# Side-chain changes in a minibinder against the chloroplast ATP synthase epsilon chain

The target is the epsilon chain of chloroplast ATP synthase from flowering plants (Pentapetalae).

Target sequence: MTLNLCVLTPNRIVWNSEVKEIILSTNSGQIGVLPSHAPIATAVDIGILRIRLNDQWLTMALMGGFARIGNNEITILVNDAEKGSDIDLQEAQQTLEIAEANLKKAEGKRQIIEANLALRRARTRVEAINTIS

The binder is a 66-residue minibinder, starting from: SYTVPAFMRFLKNFIVQLWKNLNGGTPEEIMEQVARLLRIFLPDHSEEEIQRLLAQVRAAAERELQ

Structure prediction before any mutation:
Amino acid sequence: MTLNLCVLTPNRIVWNSEVKEIILSTNSGQIGVLPSHAPIATAVDIGILRIRLNDQWLTMALMGGFARIGNNEITILVNDAEKGSDIDLQEAQQTLEIAEANLKKAEGKRQIIEANLALRRARTRVEAINTIS
Amino acid sequence: SYTVPAFMRFLKNFIVQLWKNLNGGTPEEIMEQVARLLRIFLPDHSEEEIQRLLAQVRAAAERELQ
């Protein structure tokens, strides 16, 4: 039995094929989804999506959005998504350093909120590379 | 879980980005994809409710692109 996973951003379809299992980071914590799982409708946090094909796990960095699970179909709409294997480590580390610097110099509530979100995104991209088992 | 208003705010922004990027296809193709997404994420809504929400998303996207 399999799940039909579709991960969409405004720019592209990032994933659209059958998978065995996913582990999704939601606003309430991580959830594991296997075939025949009860329906779920949830916000998706900035975090890691893990995807199991047969004996292999893949990672994807997700930049927040919404997910619907039902009838062995998973639809994930996110602001952005990148496969861990597609992320360049040096670029991701540089982006993280820039995000850290921008938080230090942020002034006012709006800039601090935006800087913290950018930092979470940058950390998640690095984490997606390092979480590949 | 999520609320319909939170999802609709997200979807309106999502569609604006799709339209700015021609990779999403023609406006008609984009609206067809949006209708499909609305039905997936709001499975208990009637078709009439879906069409009303679709019109709201279209109007919001057109305002943003003007």

The site spans target strands bearing Leu8, Ala41 to Ala43, Phe66 to Arg68, Thr75, Leu77 and Val78, plus loop residues including Pro10, Asn11, Gly65 and Asn79. All structures and binding effects here are computed, not measured. Each mutant is compared with its parent, the best design so far, and its changes are kept only if it ranks higher.

## F41R

Binder Phe41, in helix 2, lies against target Phe66, Ala67, Arg68, Thr75 and Leu77. The predicted effect of F41R is much weaker binding. The arginine only grazes target Ala41, the pose shifts, and binder Tyr2 and Asn21 lose contacts. A charged side chain presumably cannot replace a ring on this largely nonpolar patch.

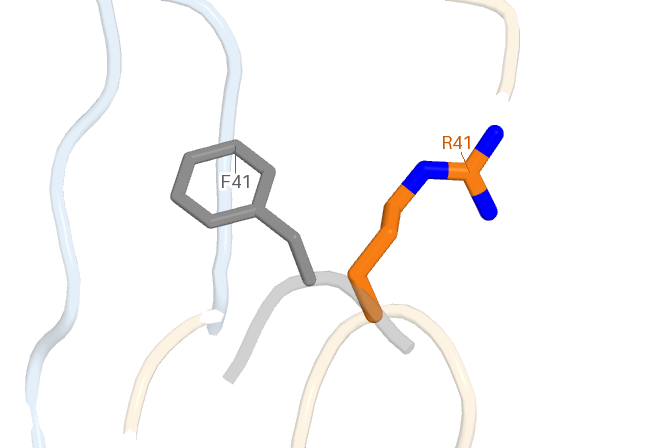
F41R, with the old binder laid onto the new pose: old side chain gray, new orange, and no target residue (blue elsewhere) near enough to draw. Each close-up shows one of several predicted models, with close polar atoms joined by dashes; only those that persist from model to model count as bonds in the text.

## N23G/I30V

Binder loop residue Asn23 brushes target Asn11, while Ile30 in helix 2 has no steady contact. With N23G/I30V, the binder likely ranks alongside the parent. Neither new residue engages the target, which may explain the indifference.

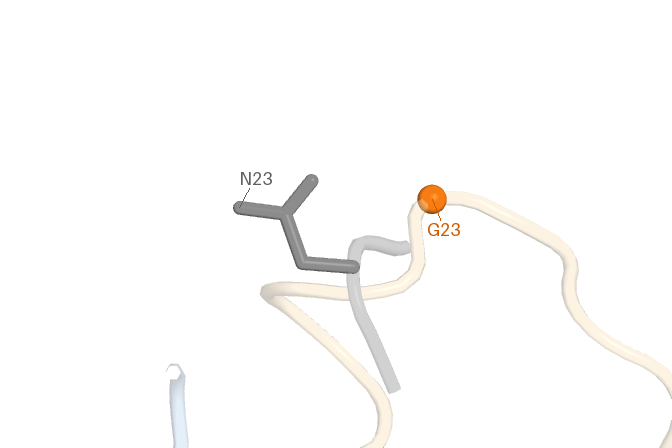
N23G, with the old binder laid onto the new pose and no target residue near enough to draw.

## L37I

Binder Leu37, in helix 2, touches target Leu77. L37I is expected to leave binding about as is. Isoleucine keeps that contact, so either aliphatic shape seems to serve.

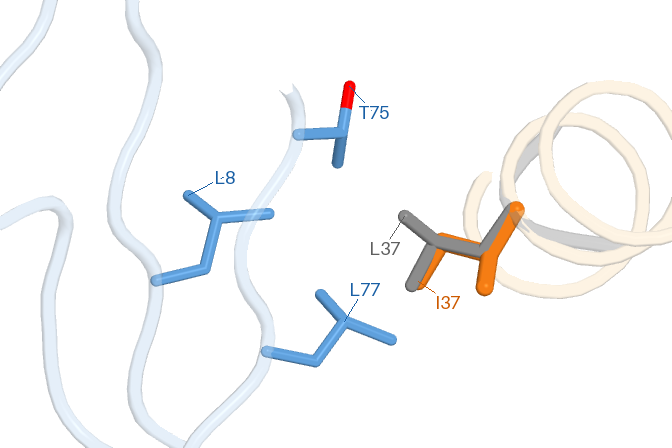
L37I beside target Leu8, Thr75 and Leu77.

## Y2T/L37Q

Tyr2, in the binder's N-terminal loop, covers target Ala41, Thr42 and Phe66, and binder Leu37 meets target Leu77. Under Y2T/L37Q, interaction is predicted to be disfavoured. Thr2 has no steady contact, while Gln37 still reaches Leu77. The lost ring, a polar amide against leucine, or both could be responsible.

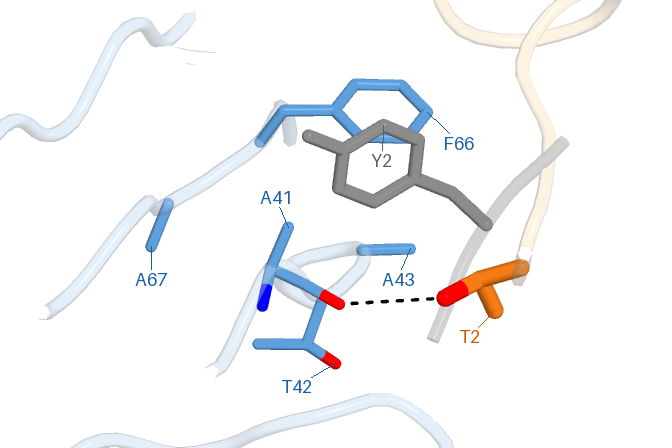
Y2T beside target Ala41, Thr42 and Phe66.

## G25R/P27K

Neither binder Gly25, in a loop, nor Pro27, in helix 2, steadily touches the target. As modelled, G25R/P27K leaves the binder holding on more tightly. Arg25 just skims target Pro10 and Lys27 makes no lasting contact, so the contacts don't explain the gain. This mutant becomes the parent.

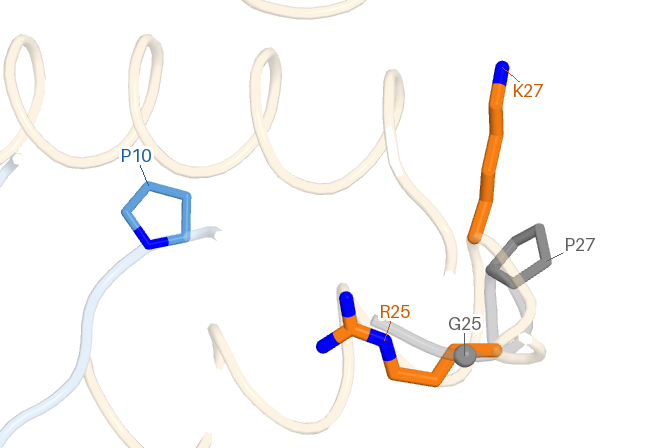
G25R and P27K with target Pro10.

## Y2V/Q17W

Binder Tyr2 rests on target Ala41, Thr42 and Phe66, and Gln17 in helix 1 on target Pro10. Carrying Y2V/Q17W, the binder is predicted to be far weaker than the parent. Both positions keep their partners, and Trp17 adds target Asn11. Valine may be too small or tryptophan too bulky, but the contacts don't settle it.

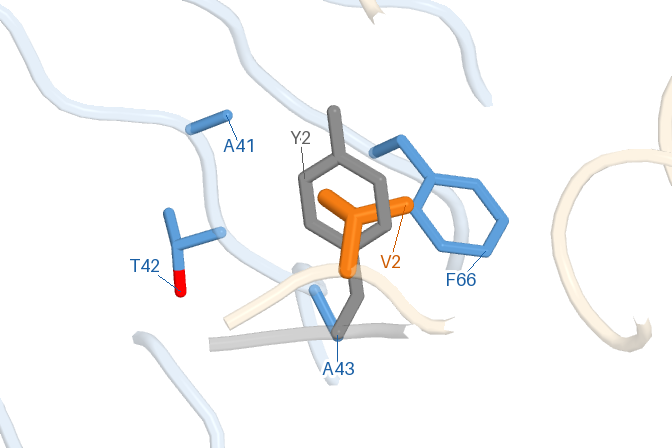
Y2V beside target Ala41, Thr42 and Phe66.

## L37I with Arg25 and Lys27 in place

Binder Leu37 still touches target Leu77 in this parent. The expected effect of L37I is that binding gets neither stronger nor weaker. Ile37 again holds the contact, as suits a conservative swap, and leucine stays.

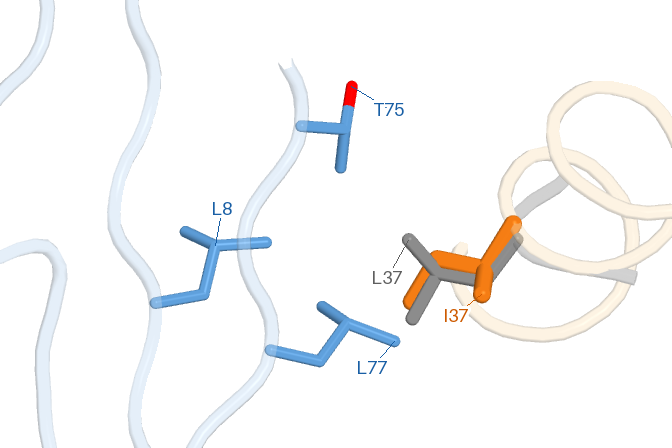
L37I with target Leu8, Thr75 and Leu77.

## N21Y/I40Q

Binder loop residue Asn21 now only grazes target Asn11, and Ile40 in helix 2 leans on target Arg68. With N21Y/I40Q, the binder likely ranks below the parent. Tyr21 settles against Asn11, while Gln40 hydrogen-bonds to target Thr75 and, through backbone, to Arg68. These bonds may not repay the lost nonpolar packing, though neither change is tested alone.

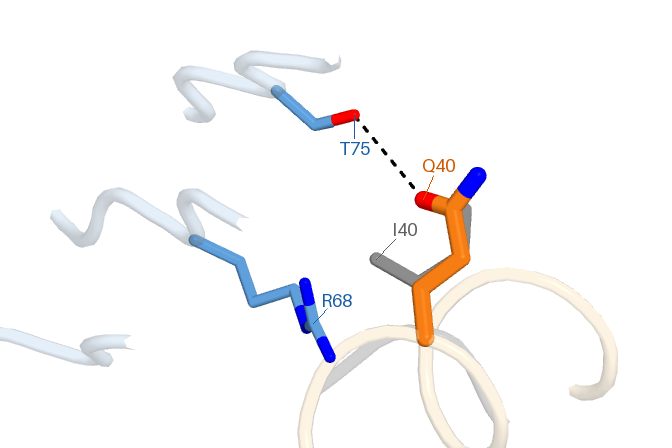
I40Q beside target Arg68 and Thr75.

## F7R/N21Y

Binder Phe7, in helix 1, meets target Phe66, and binder Asn21 brushes target Asn11. F7R/N21Y is expected to weaken binding greatly. Arg7 still reaches Phe66, and Tyr21 contacts Asn11. Trading a ring for a charge is a plausible cost, but Tyr21 may contribute too.

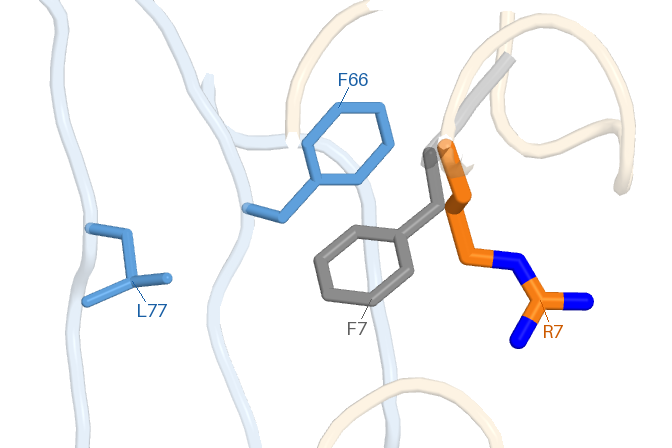
F7R beside target Phe66 and Leu77.

## Y2F

Binder Tyr2 sits over target Ala41, Thr42 and Phe66. Under Y2F, interaction is predicted to be favoured. Phe2 keeps the same partners and lacks only the hydroxyl, suggesting that this spot prefers a wholly nonpolar ring. The change is carried forward.

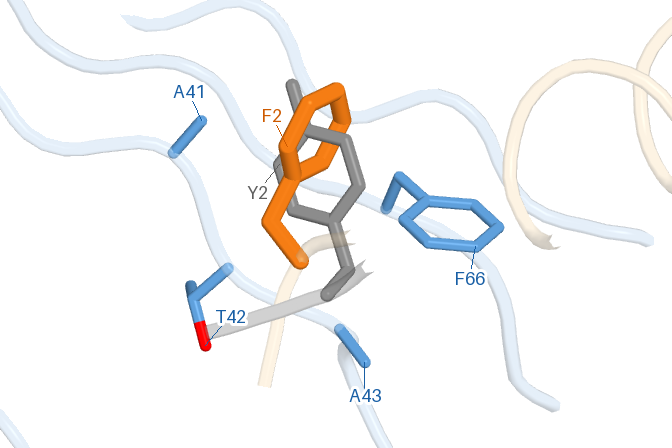
Y2F beside target Ala41, Thr42 and Phe66.

## F2Y/F41Q

Binder Phe2 covers target Ala41, Thr42 and Phe66, and binder Phe41 spans target Phe66 to Arg68 and Thr75. As modelled, F2Y/F41Q leaves the binder attached far less tightly. Tyr2 keeps its partners, but Gln41 makes only glancing contacts. Restoring the hydroxyl undoes a predicted gain, and uncovering the Phe41 patch probably adds to the damage.

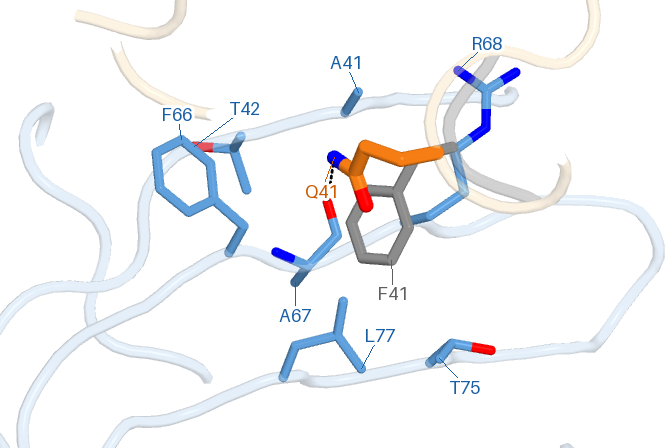
F41Q with target Phe66, Ala67, Arg68 and Thr75.

## F14L/Q33R

Binder Phe14, in helix 1, touches target Thr9, Pro10 and Leu77, while Gln33 in helix 2 has no steady partner. Carrying F14L/Q33R, the binder is predicted to be stronger than the parent. Leu14 keeps only Pro10, Arg33 hydrogen-bonds to that proline's backbone, and binder Leu18 gains target Asn11. Arginine's reach to a backbone carbonyl may help, as may a smaller residue at 14. Both changes are kept.

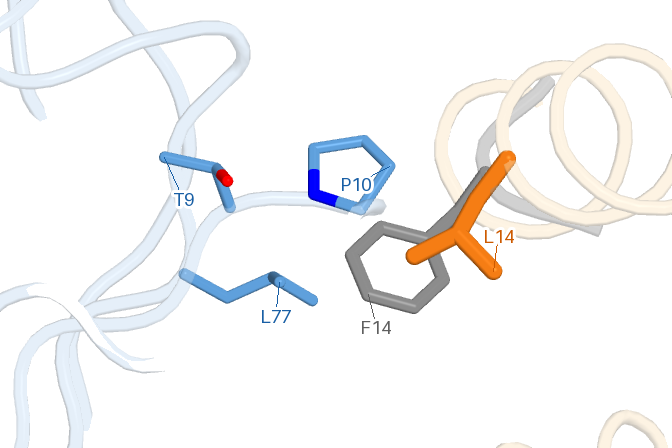
F14L beside target Thr9, Pro10 and Leu77.

## F2A/L14S

Binder Phe2 lies on target Ala41, Thr42 and Phe66, and binder Leu14 on target Pro10. The computed effect of F2A/L14S is much weaker binding. Ala2 loses its hold, and although Ser14 still touches Pro10, binder Gln17 no longer does. Both changes remove nonpolar surface, the probable cause.

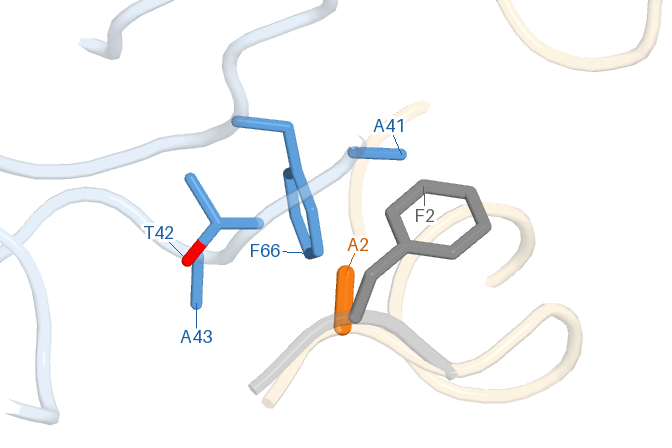
F2A beside target Ala41, Thr42 and Phe66.

## L37F/F41E

Binder Leu37 and Phe41 share target Leu77, and Phe41 also covers target Phe66 to Arg68 and Thr75. With L37F/F41E, the binder likely ranks far below the parent. The mutant cannot be placed reliably, so its contacts are unknown. A carboxylate on the nonpolar patch is the obvious suspect, though Phe37 might also crowd it.

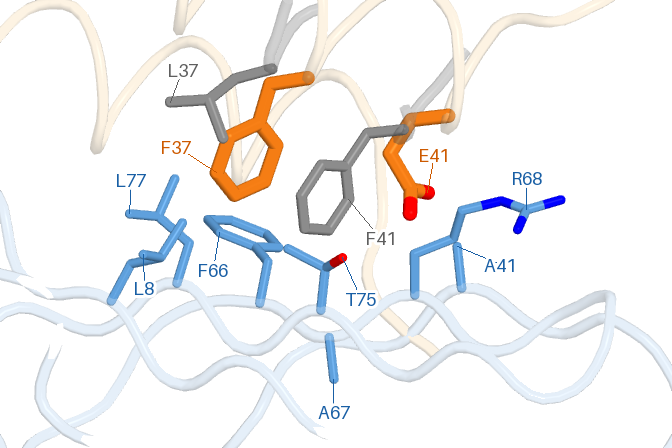
F41E and L37F laid onto the parent's pose, with target Phe66, Arg68 and Leu77.

## A6V/F41Q

Binder Ala6, in helix 1, touches target Phe66, part of the patch under binder Phe41. A6V/F41Q is expected to weaken binding sharply. No trustworthy model of the complex emerges. The result fits the other Phe41 replacements, and the share due to Val6 is unknown.

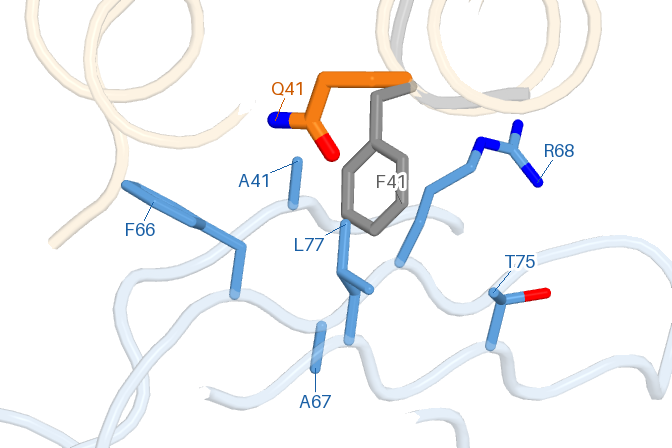
F41Q laid onto the parent's pose, with target Phe66, Arg68 and Leu77.

## F10H/I40Q

Binder Phe10, in helix 1, contacts target Gly65, Phe66 and Leu77 to Asn79. Binder Ile40 lies against target Arg68 and Thr75, with a backbone hydrogen bond to Arg68. Under F10H/I40Q, interaction is predicted to be strongly disfavoured. His10 hydrogen-bonds to Asn79 and the Leu77 backbone, and Gln40 to Thr75, but His10 misses Gly65 and binder Phe41 loses Leu77. Stripping water from these polar groups may cost more than their bonds return.

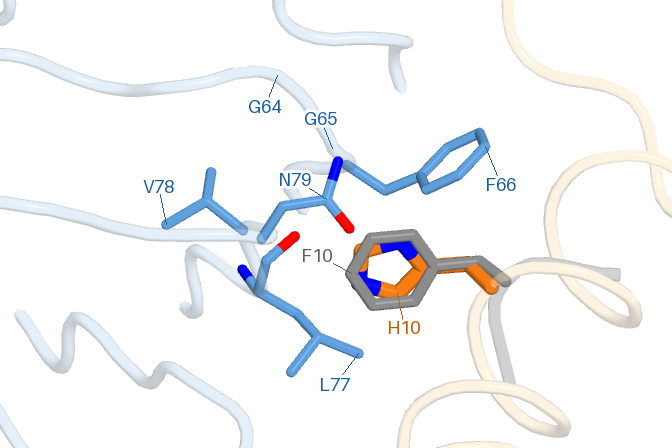
F10H beside target Gly65, Phe66, Leu77 and Asn79.

## The overall best design and what the target wants

The best design is Y2F/F14L/G25R/P27K/Q33R, predicted to bind far better than the start, with a confidently modelled interface.

Final sequence: SFTVPAFMRFLKNLIVQLWKNLNGRTKEEIMERVARLLRIFLPDHSEEEIQRLLAQVRAAAERELQ

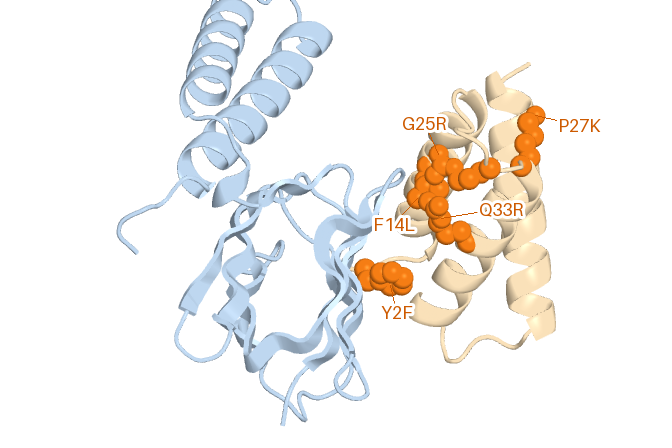
The final complex, target pale blue and binder pale orange, with side chains that differ from the start as orange spheres.

The predictions favour nonpolar cover around target Phe66 and Leu77, supplied by binder Phe2, Phe7, Phe10 and Phe41. Single changes support phenylalanine at 2 and 41, while the case for 7 and 10 rests on paired changes. Binder position 37 takes leucine or isoleucine, and 40 appears to prefer isoleucine to glutamine.

Near the target's Pro10 loop, the predictions favour binder Leu14 together with Arg33. Binder Arg25 with Lys27 is also predicted to help, for unclear reasons. The models argue against small residues at binder position 2 and against charged or polar replacements for the central rings, even where these add hydrogen bonds.